# Mutating a minibinder against a Lactobacillales ribosomal protein eL8/eL30/eS12/Gadd45 domain-containing protein

Target sequence: MESIDKKKALNLLGMATRARKLISGEEQVLQSIQKEKVNLVICTTNSSENTVKKIKNKCEYYEIPFIQQFTTEEVSQAIGKQRSIIAIADQGFTKSLMKMKGFNDMNE

Starting binder, the first template: SNPDVGAMRADVQRQLAEVEALIKKVAGMLKVPSLKGAAARVLRRVKVAQRKAARPGITRDQLESLEEMIQQARRDIEEIVRKEAAAQ

Backbone model:
Amino acid sequence: MESIDKKKALNLLGMATRARKLISGEEQVLQSIQKEKVNLVICTTNSSENTVKKIKNKCEYYEIPFIQQFTTEEVSQAIGKQRSIIAIADQGFTKSLMKMKGFNDMNE
Amino acid sequence: SNPDVGAMRADVQRQLAEVEALIKKVAGMLKVPSLKGAAARVLRRVKVAQRKAARPGITRDQLESLEEMIQQARRDIEEIVRKEAAAQ
């Protein structure tokens, strides 16, 4: 992901948080996936392999887009909480993030 | 090696068939429209899992993921039944 697009993406995470459209934390994200109330799940690139596998399997079952992007430090600074797993509960914010160059490529 | 994966695949396929039969039975009993929709989504996801279980060369890790999906499908069916009962 290009550095300008990374800054924009992290700013969008901050805006989603302030708009109450961002869910964070492994258990809260898992519950929201199961209730089918999220549009996009992001795990940080430095999340543990076991955590990533658990979240990814749930996303696959419920057919929710799953992306690995940003470090835990980057996400935590953007949303104001120490978190490595987040979800976006809004189509507008999800669409804006998915438009950014390189955002989707990190999961292939 | 291969016999171990083959036995695991057969067990996963058996469990998926049981879950498919269960969700079809439950779906036939539902009256609440939103729960009918939820049951249809579970059935579709179980059928996707059945196709994955049948793929040649499926790995142990992939079969373990399908076991997780089976457990989730069973929980979803229980929740559907509970919600239907509460609506009666």
């Amino acid at each position: 992901m290009e550095s300008i697009d990374k800054k924009k993406a992290l700013n969008l995470l901050g805006m989603a948080t302030r708009a109450r459209k961002l869910i964070s934390g492994e258990e809260q994200v898992l519950q929201s996936i199961q209730k089918e109330k999220v549009n996009l799940v992001i795990c940080t690139t430095n999340s543990s392999e076991n955590t990533v596998k658990k979240i990814k399997n749930k996303c696959e079952y419920y057919e929710i887009p799953f992306i690995q992007q940003f470090t835990t430090e980057e996400v935590s600074q953007a949303i104001g909480k120490q978190r490595s797993i987040i979800a976006i509960a809004d189509q507008g914010f999800t669409k804006s993030l998915m438009k950014m160059k390189g955002f989707n490529d990190m999961n292939e | 090696s291969n016999p171990d994966v083959g036995a695991m695949r057969a067990d996963v396929q058996r469990q998926l068939a049981e879950v498919e039969a269960l969700i079809k039975k439950v779906a036939g009993m539902l009256k609440v429209p939103s729960l009918k929709g939820a049951a249809a989504r579970v059935l579709r996801r179980v059928k996707v899992a059945q196709r994955k279980a049948a793929r040649p060369g499926i790995t142990r890790d992939q079969l373990e993921s399908l076991e997780e999906m089976i457990q989730q499908a069973r929980r979803d069916i229980e929740e559907i039944v509970r919600k239907e009962a509460a609506a009666q």

All structures here are computed, and each mutation's effect is inferred from the predicted interface rather than measured.

## D76V

Problem: Binder D76, in helix 3, becomes valine. What is the effect?

Solution: D76V is predicted to be damaging. The aspartate hydrogen-bonds to target Y61 and Y62 and rests against Y62. Valine's side chain cannot form such bonds, which may explain why the variant has no reliable placement on the target.

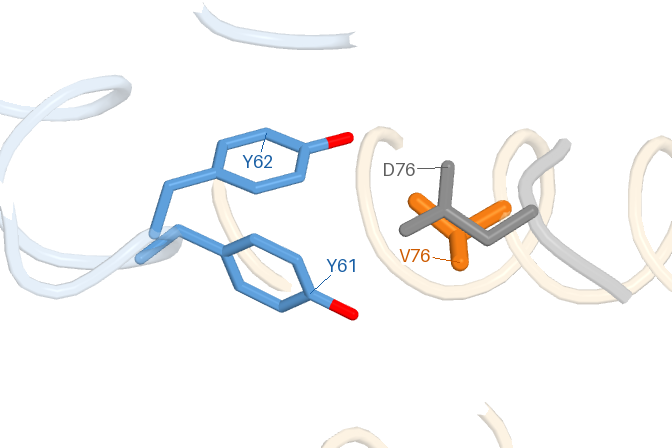
D76V is shown with the old side chain in gray, the new one in orange, and target Y61 and Y62 in blue. The close-ups each come from a single predicted structure, whose polar contacts are dashed; the text follows the consensus of the predictions, so the two can differ.

## R75H

Problem: How does histidine compare with the binder's R75 in helix 3?

Solution: Predicted affinity is much higher with R75H, and this variant becomes the template. The arginine sits near target K58, another positive charge. Histidine makes no lasting contact, so the gain probably comes from relieving repulsion. Binder E68 also gains a hydrogen bond to target N57.

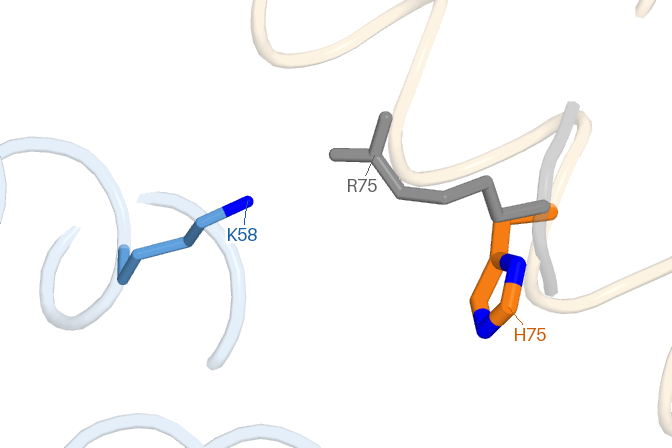
R75H is shown with target K58.

## D61E+S65A+R82E

Problem: What follows when binder helix 3 takes D61E+S65A+R82E?

Solution: The combination is predicted to be very damaging. In the template, binder S65 hydrogen-bonds to target N57, binder D61 grazes target K53, and binder R82 has no stable contact. The variant does not dock convincingly. Losing the serine hydroxyl is a plausible cause, but the mutations cannot be judged separately.

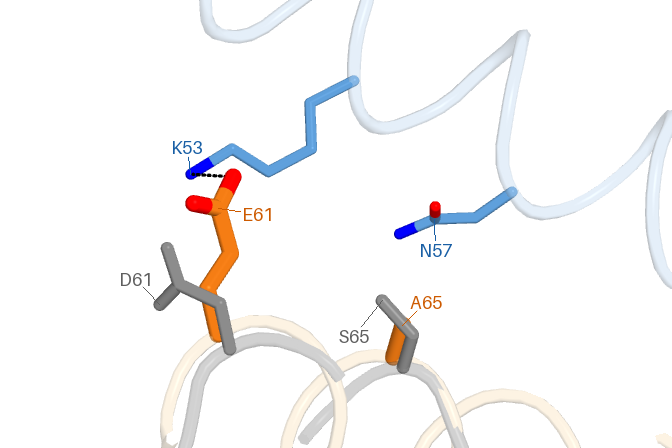
S65A and D61E are shown with target K53 and N57.

## R41M+R45V+E64L

Problem: R41M+R45V+E64L replaces charged binder residues with hydrophobic ones. How does it fare?

Solution: Predicted affinity is far lower. Binder R41 and R45, in helix 2, form salt bridges with target E36, and R45 also pairs with target E63 and lies against Y61 and Y62. Binder E64, in helix 3, only brushes target K53. No dependable complex emerges, probably because the target's acidic loop residues lose these positive partners.

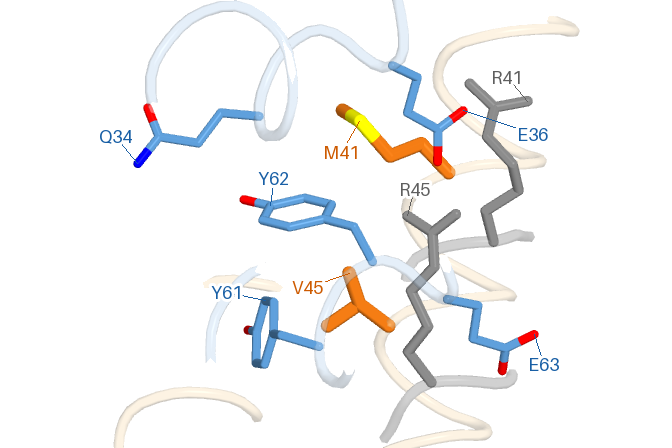
R45V and R41M are shown with target Q34, E36, Y61, Y62 and E63.

## R44V

Problem: What does valine do in place of binder R44 in helix 2?

Solution: R44V is predicted to be severely damaging. Valine cannot replace the arginine's salt bridge to target E63, and the binder's position becomes uncertain. This suggests that the charge pair is an important anchor.

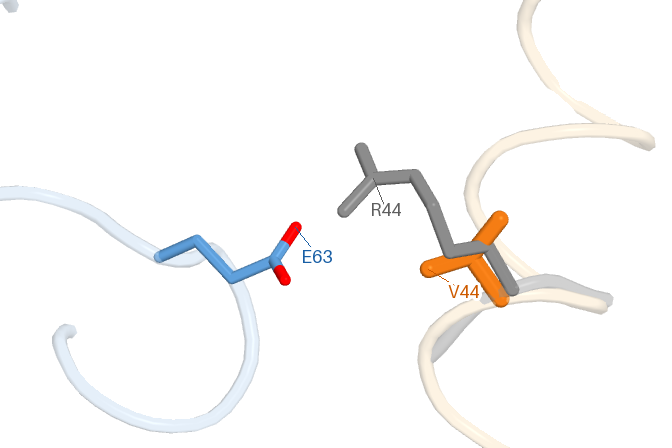
R44V is laid onto the template's pose, with target E63.

## Q72A

Problem: Binder Q72, in helix 3, becomes alanine. What happens?

Solution: Q72A lowers predicted affinity. Glutamine touches target Q34, Y61 and Y62 and hydrogen-bonds to K58 and Y62. Alanine retains only the packing against the tyrosines, and binder D76 loses its hydrogen bond to target Y61. Packing alone seems to be less useful here than packing combined with a polar tip.

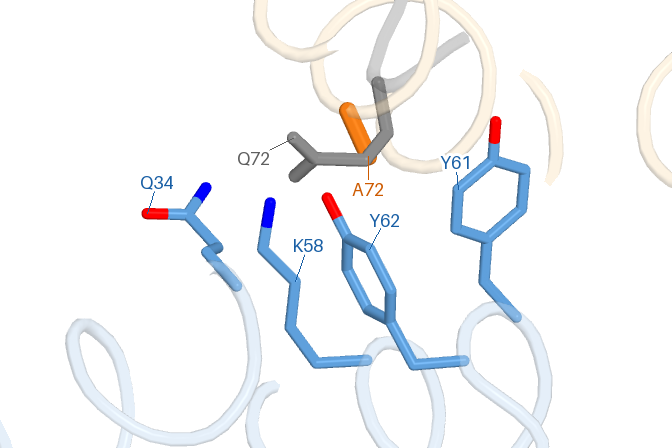
Q72A is shown with target Q34, K58, Y61 and Y62.

## Q72V

Problem: How does valine fare at the same binder position?

Solution: With Q72V, predicted affinity is much lower than the template's. Valine lacks the amide that bonds to target K58 and Y62, and the variant finds no clear binding arrangement. Alanine lacks that amide too, so valine's branching near the backbone may be an added problem beside the tyrosines.

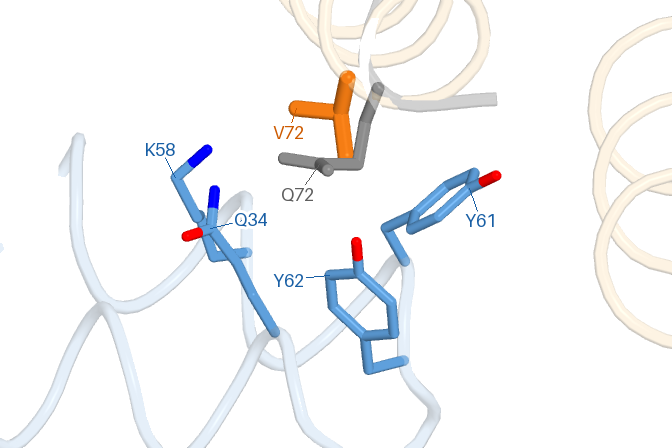
Q72V is shown with target Q34, K58, Y61 and Y62.

## R41M

Problem: What does the binder's helix 2 mutation R41M do by itself?

Solution: R41M alone is predicted to be highly damaging. Methionine is long and flexible but cannot form arginine's salt bridge with target E36, and docking becomes unreliable. Charge therefore appears to matter here.

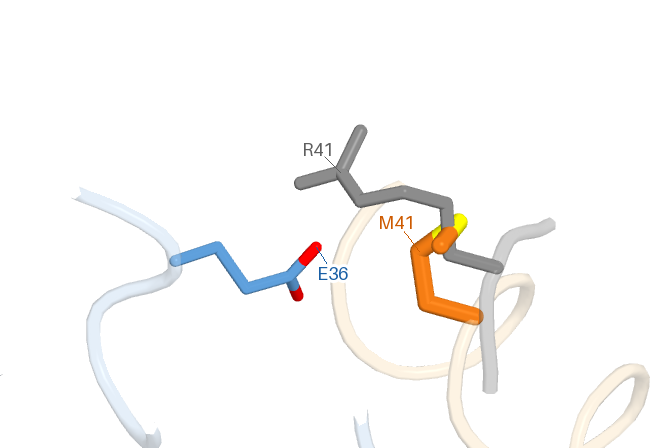
R41M is shown with target E36.

## R14A+Q72T+R82E

Problem: What is the effect of R14A+Q72T+R82E, spanning binder helices 1 and 3?

Solution: This variant has lower predicted affinity. Binder positions 14 and 82 make no persistent contact before or after. Binder T72 still hydrogen-bonds to target K58 and meets Y61 and Y62, but lacks glutamine's contact with Q34 and hydrogen bond to Y62. Its shorter reach may be responsible, though the binder's more negative charge could also contribute.

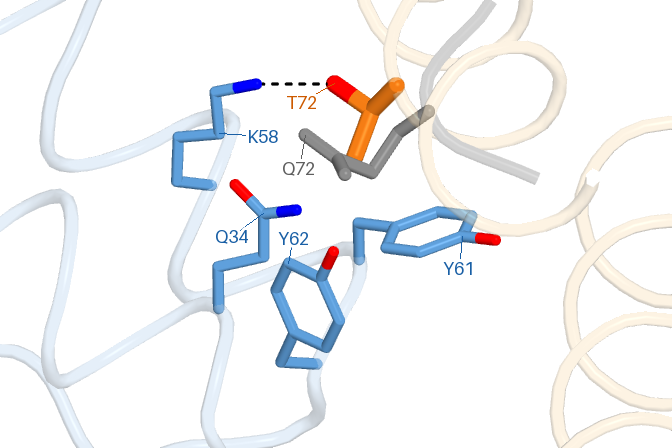
Q72T is shown with target Q34, K58, Y61 and Y62.

## R45Q

Problem: Binder R45, in helix 2, becomes glutamine. What follows?

Solution: R45Q is predicted to be advantageous and joins the template. Salt bridges to target E36 and E63 give way to hydrogen bonds with E63 and the E60 backbone, plus packing against Y61 and E63. Binder R41 now bonds to the backbone of target Y61 and leans on Y62 and E63.

These gains apparently outweigh the losses, which include binder E68's bond to target N57 and the packing of binder M69 and Q72 against target E60 and Q34, respectively.

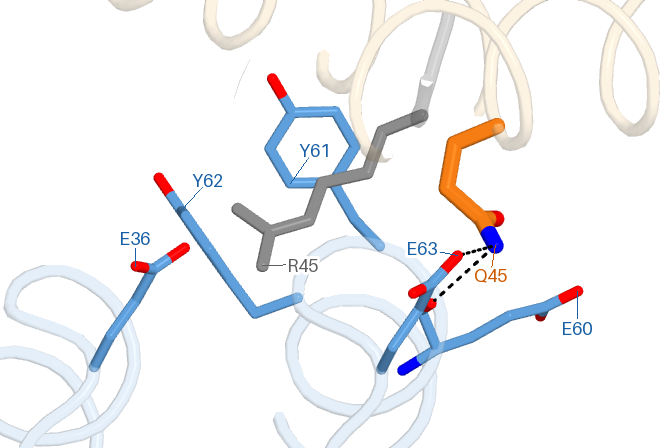
R45Q is shown with target E36, E60, Y61, Y62 and E63.

## A73L

Problem: How does leucine compare with binder A73 in helix 3?

Solution: Predicted affinity is far lower with A73L. Alanine's methyl group sits against target Y61. There is probably too little room for leucine, as the variant cannot be placed with confidence.

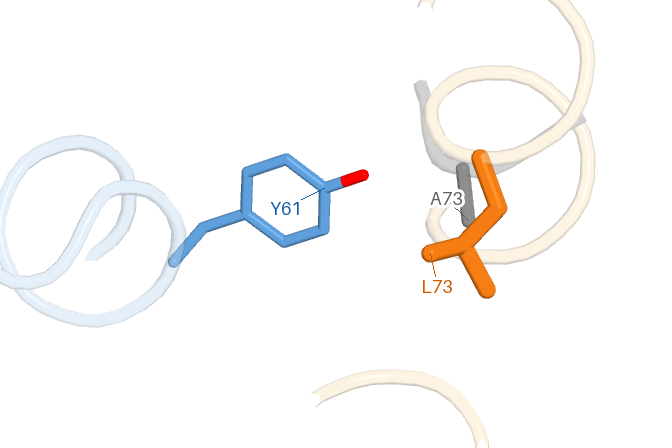
A73L is shown with target Y61.

## R41T+Q45F+D61V

Problem: What happens with R41T+Q45F+D61V, across binder helices 2 and 3?

Solution: Together these mutations are predicted to be very damaging. Threonine cannot reproduce binder R41's salt bridge to target E36, nor phenylalanine binder Q45's hydrogen bonds to target E60 and E63. Binder D61 has only a glancing contact with target K53. The helix 2 mutations thus seem the likelier reason that no credible complex forms, although none is isolated.

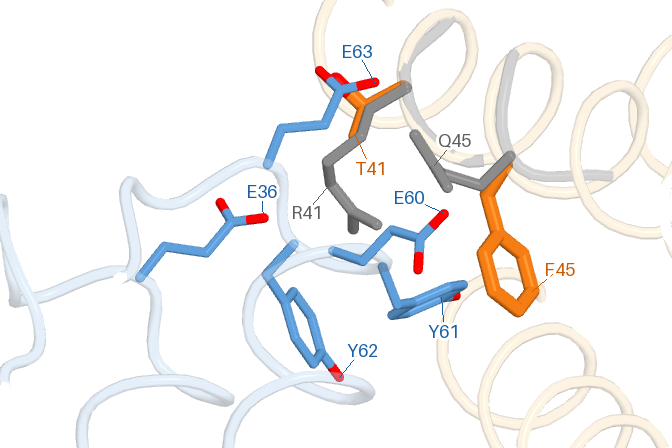
R41T and Q45F are laid onto the template's pose, with target E36, E60, Y61, Y62 and E63.

## A73F

Problem: Binder A73 becomes phenylalanine. How does an aromatic ring fare here?

Solution: A73F sharply lowers predicted affinity. A ring could in principle stack on target Y61, which alanine touches, but no well-defined docking results. As with leucine, crowding is the likely explanation.

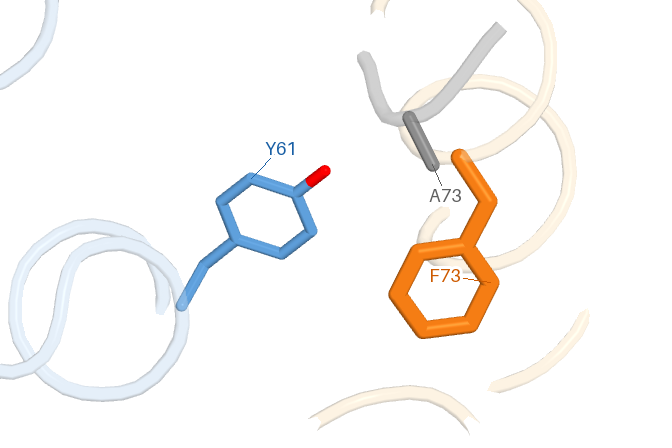
A73F is shown with target Y61.

## R41I+R44Y+A73M

Problem: What does R41I+R44Y+A73M do in binder helices 2 and 3?

Solution: The variant is predicted to be severely damaging. It removes arginines that pair with target E36 and E63 and enlarges the side chain facing target Y61, leaving the binding mode unresolved. Earlier single mutations at these positions suggest that any of the three could contribute.

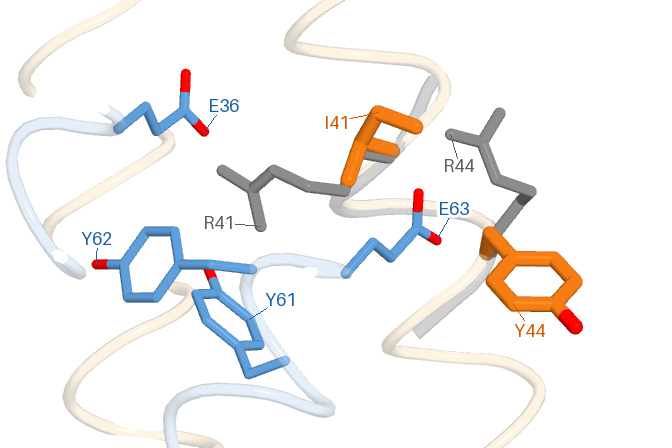
R41I and R44Y are laid onto the template's pose, with target E36, Y61, Y62 and E63.

## V32T+Q45R+M69Q

Problem: V32T+Q45R+M69Q alters a binder loop, returns arginine to helix 2 and puts glutamine in helix 3. What is the result?

Solution: Predicted affinity is higher, and all three mutations enter the template. Binder M69 only rests on target Y61, whereas Q69 also lies against target N57 and hydrogen-bonds to N57 and E60. Binder R45 regains its salt bridges to target E36 and E63, while binder R41 gives up the contacts it gained with R45Q.

Binder E68 and the S65 backbone now bond to target N57, and binder Q72 meets target Q34 again. Binder position 32 has no regular contact either way. Glutamine 69 plausibly suits its polar surroundings better than methionine, but its contribution is not isolated.

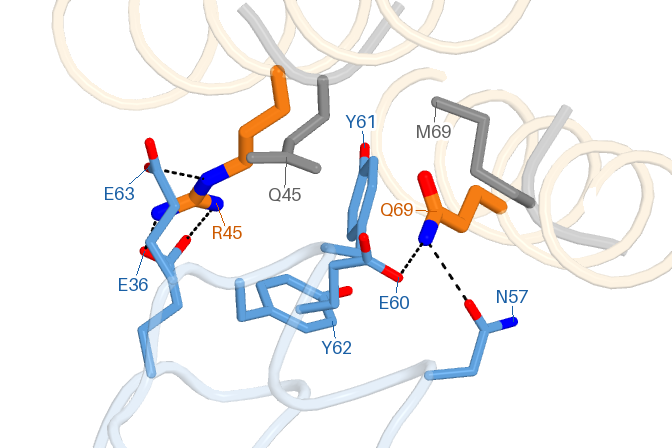
Q45R and M69Q are shown with target E36, N57, E60, Y61, Y62 and E63.

## P33G+A49R+Q72D

Problem: P33G+A49R+Q72D puts glycine and arginine in binder helix 2 and aspartate in helix 3. How does it fare?

Solution: The combination is predicted to be advantageous and becomes the template. Binder D72 trades glutamine's hydrogen bonds and its contact with target Q34 for a salt bridge to target K58, while staying against Y61 and Y62. Binder R49 reaches target Y61, where alanine has no consistent contact, and binder position 33 remains unengaged.

Binder R45 and Q69 gain hydrogen bonds to the backbones of target Y61 and N57, respectively, and binder H75 now touches target Q34. Both charge pairing and added packing may help, but no single mutation can be credited.

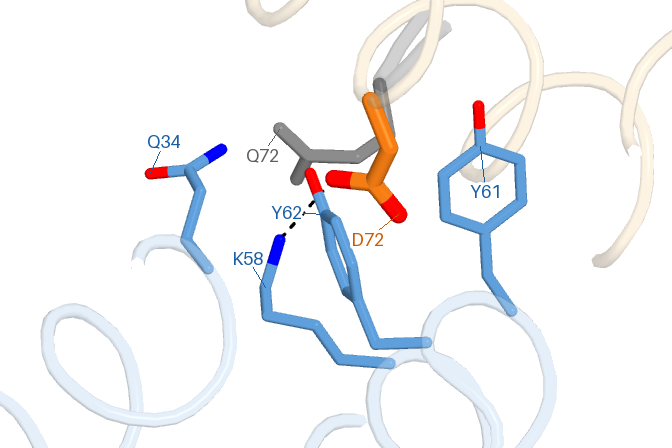
Q72D is shown with target Q34, K58, Y61 and Y62.

## What this target wants from a binder

The last template is the best design overall, with far higher predicted affinity than the start and a confidently modelled interface. It carries V32T+P33G+A49R+M69Q+Q72D+R75H.

Final binder: SNPDVGAMRADVQRQLAEVEALIKKVAGMLKTGSLKGAAARVLRRVKVRQRKAARPGITRDQLESLEEQIQDARHDIEEIVRKEAAAQ

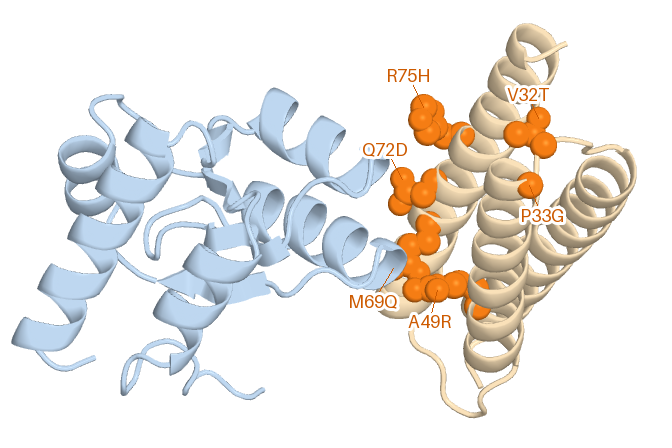
The final complex is shown with the target in pale blue, the binder in pale orange, and side chains that differ from the start as orange spheres.

The predictions favor a binder whose helices 2 and 3 surround target Y61 and Y62 and complement the nearby charges. On helix 2, binder R44, R45 and K52 pair with the acidic patch of target E36, E60 and E63, and binder R49 adds tyrosine packing. Position 45 can also use glutamine's hydrogen bonds. Binder R41 is not among the final contacts, yet every variant replacing it has much lower predicted affinity.

On helix 3, the favored design is mostly polar. Binder S65, E68 and Q69 hydrogen-bond to target N57, binder D72 pairs with target K58, and binder D76 bonds to target Y62. A small alanine at binder position 73 fits against target Y61.

The predictions argue against bulk at binder position 73, arginine at 75 near target K58, uncharged replacements at 41 or 44, and small hydrophobic residues in place of the polar groups at 72 and 76.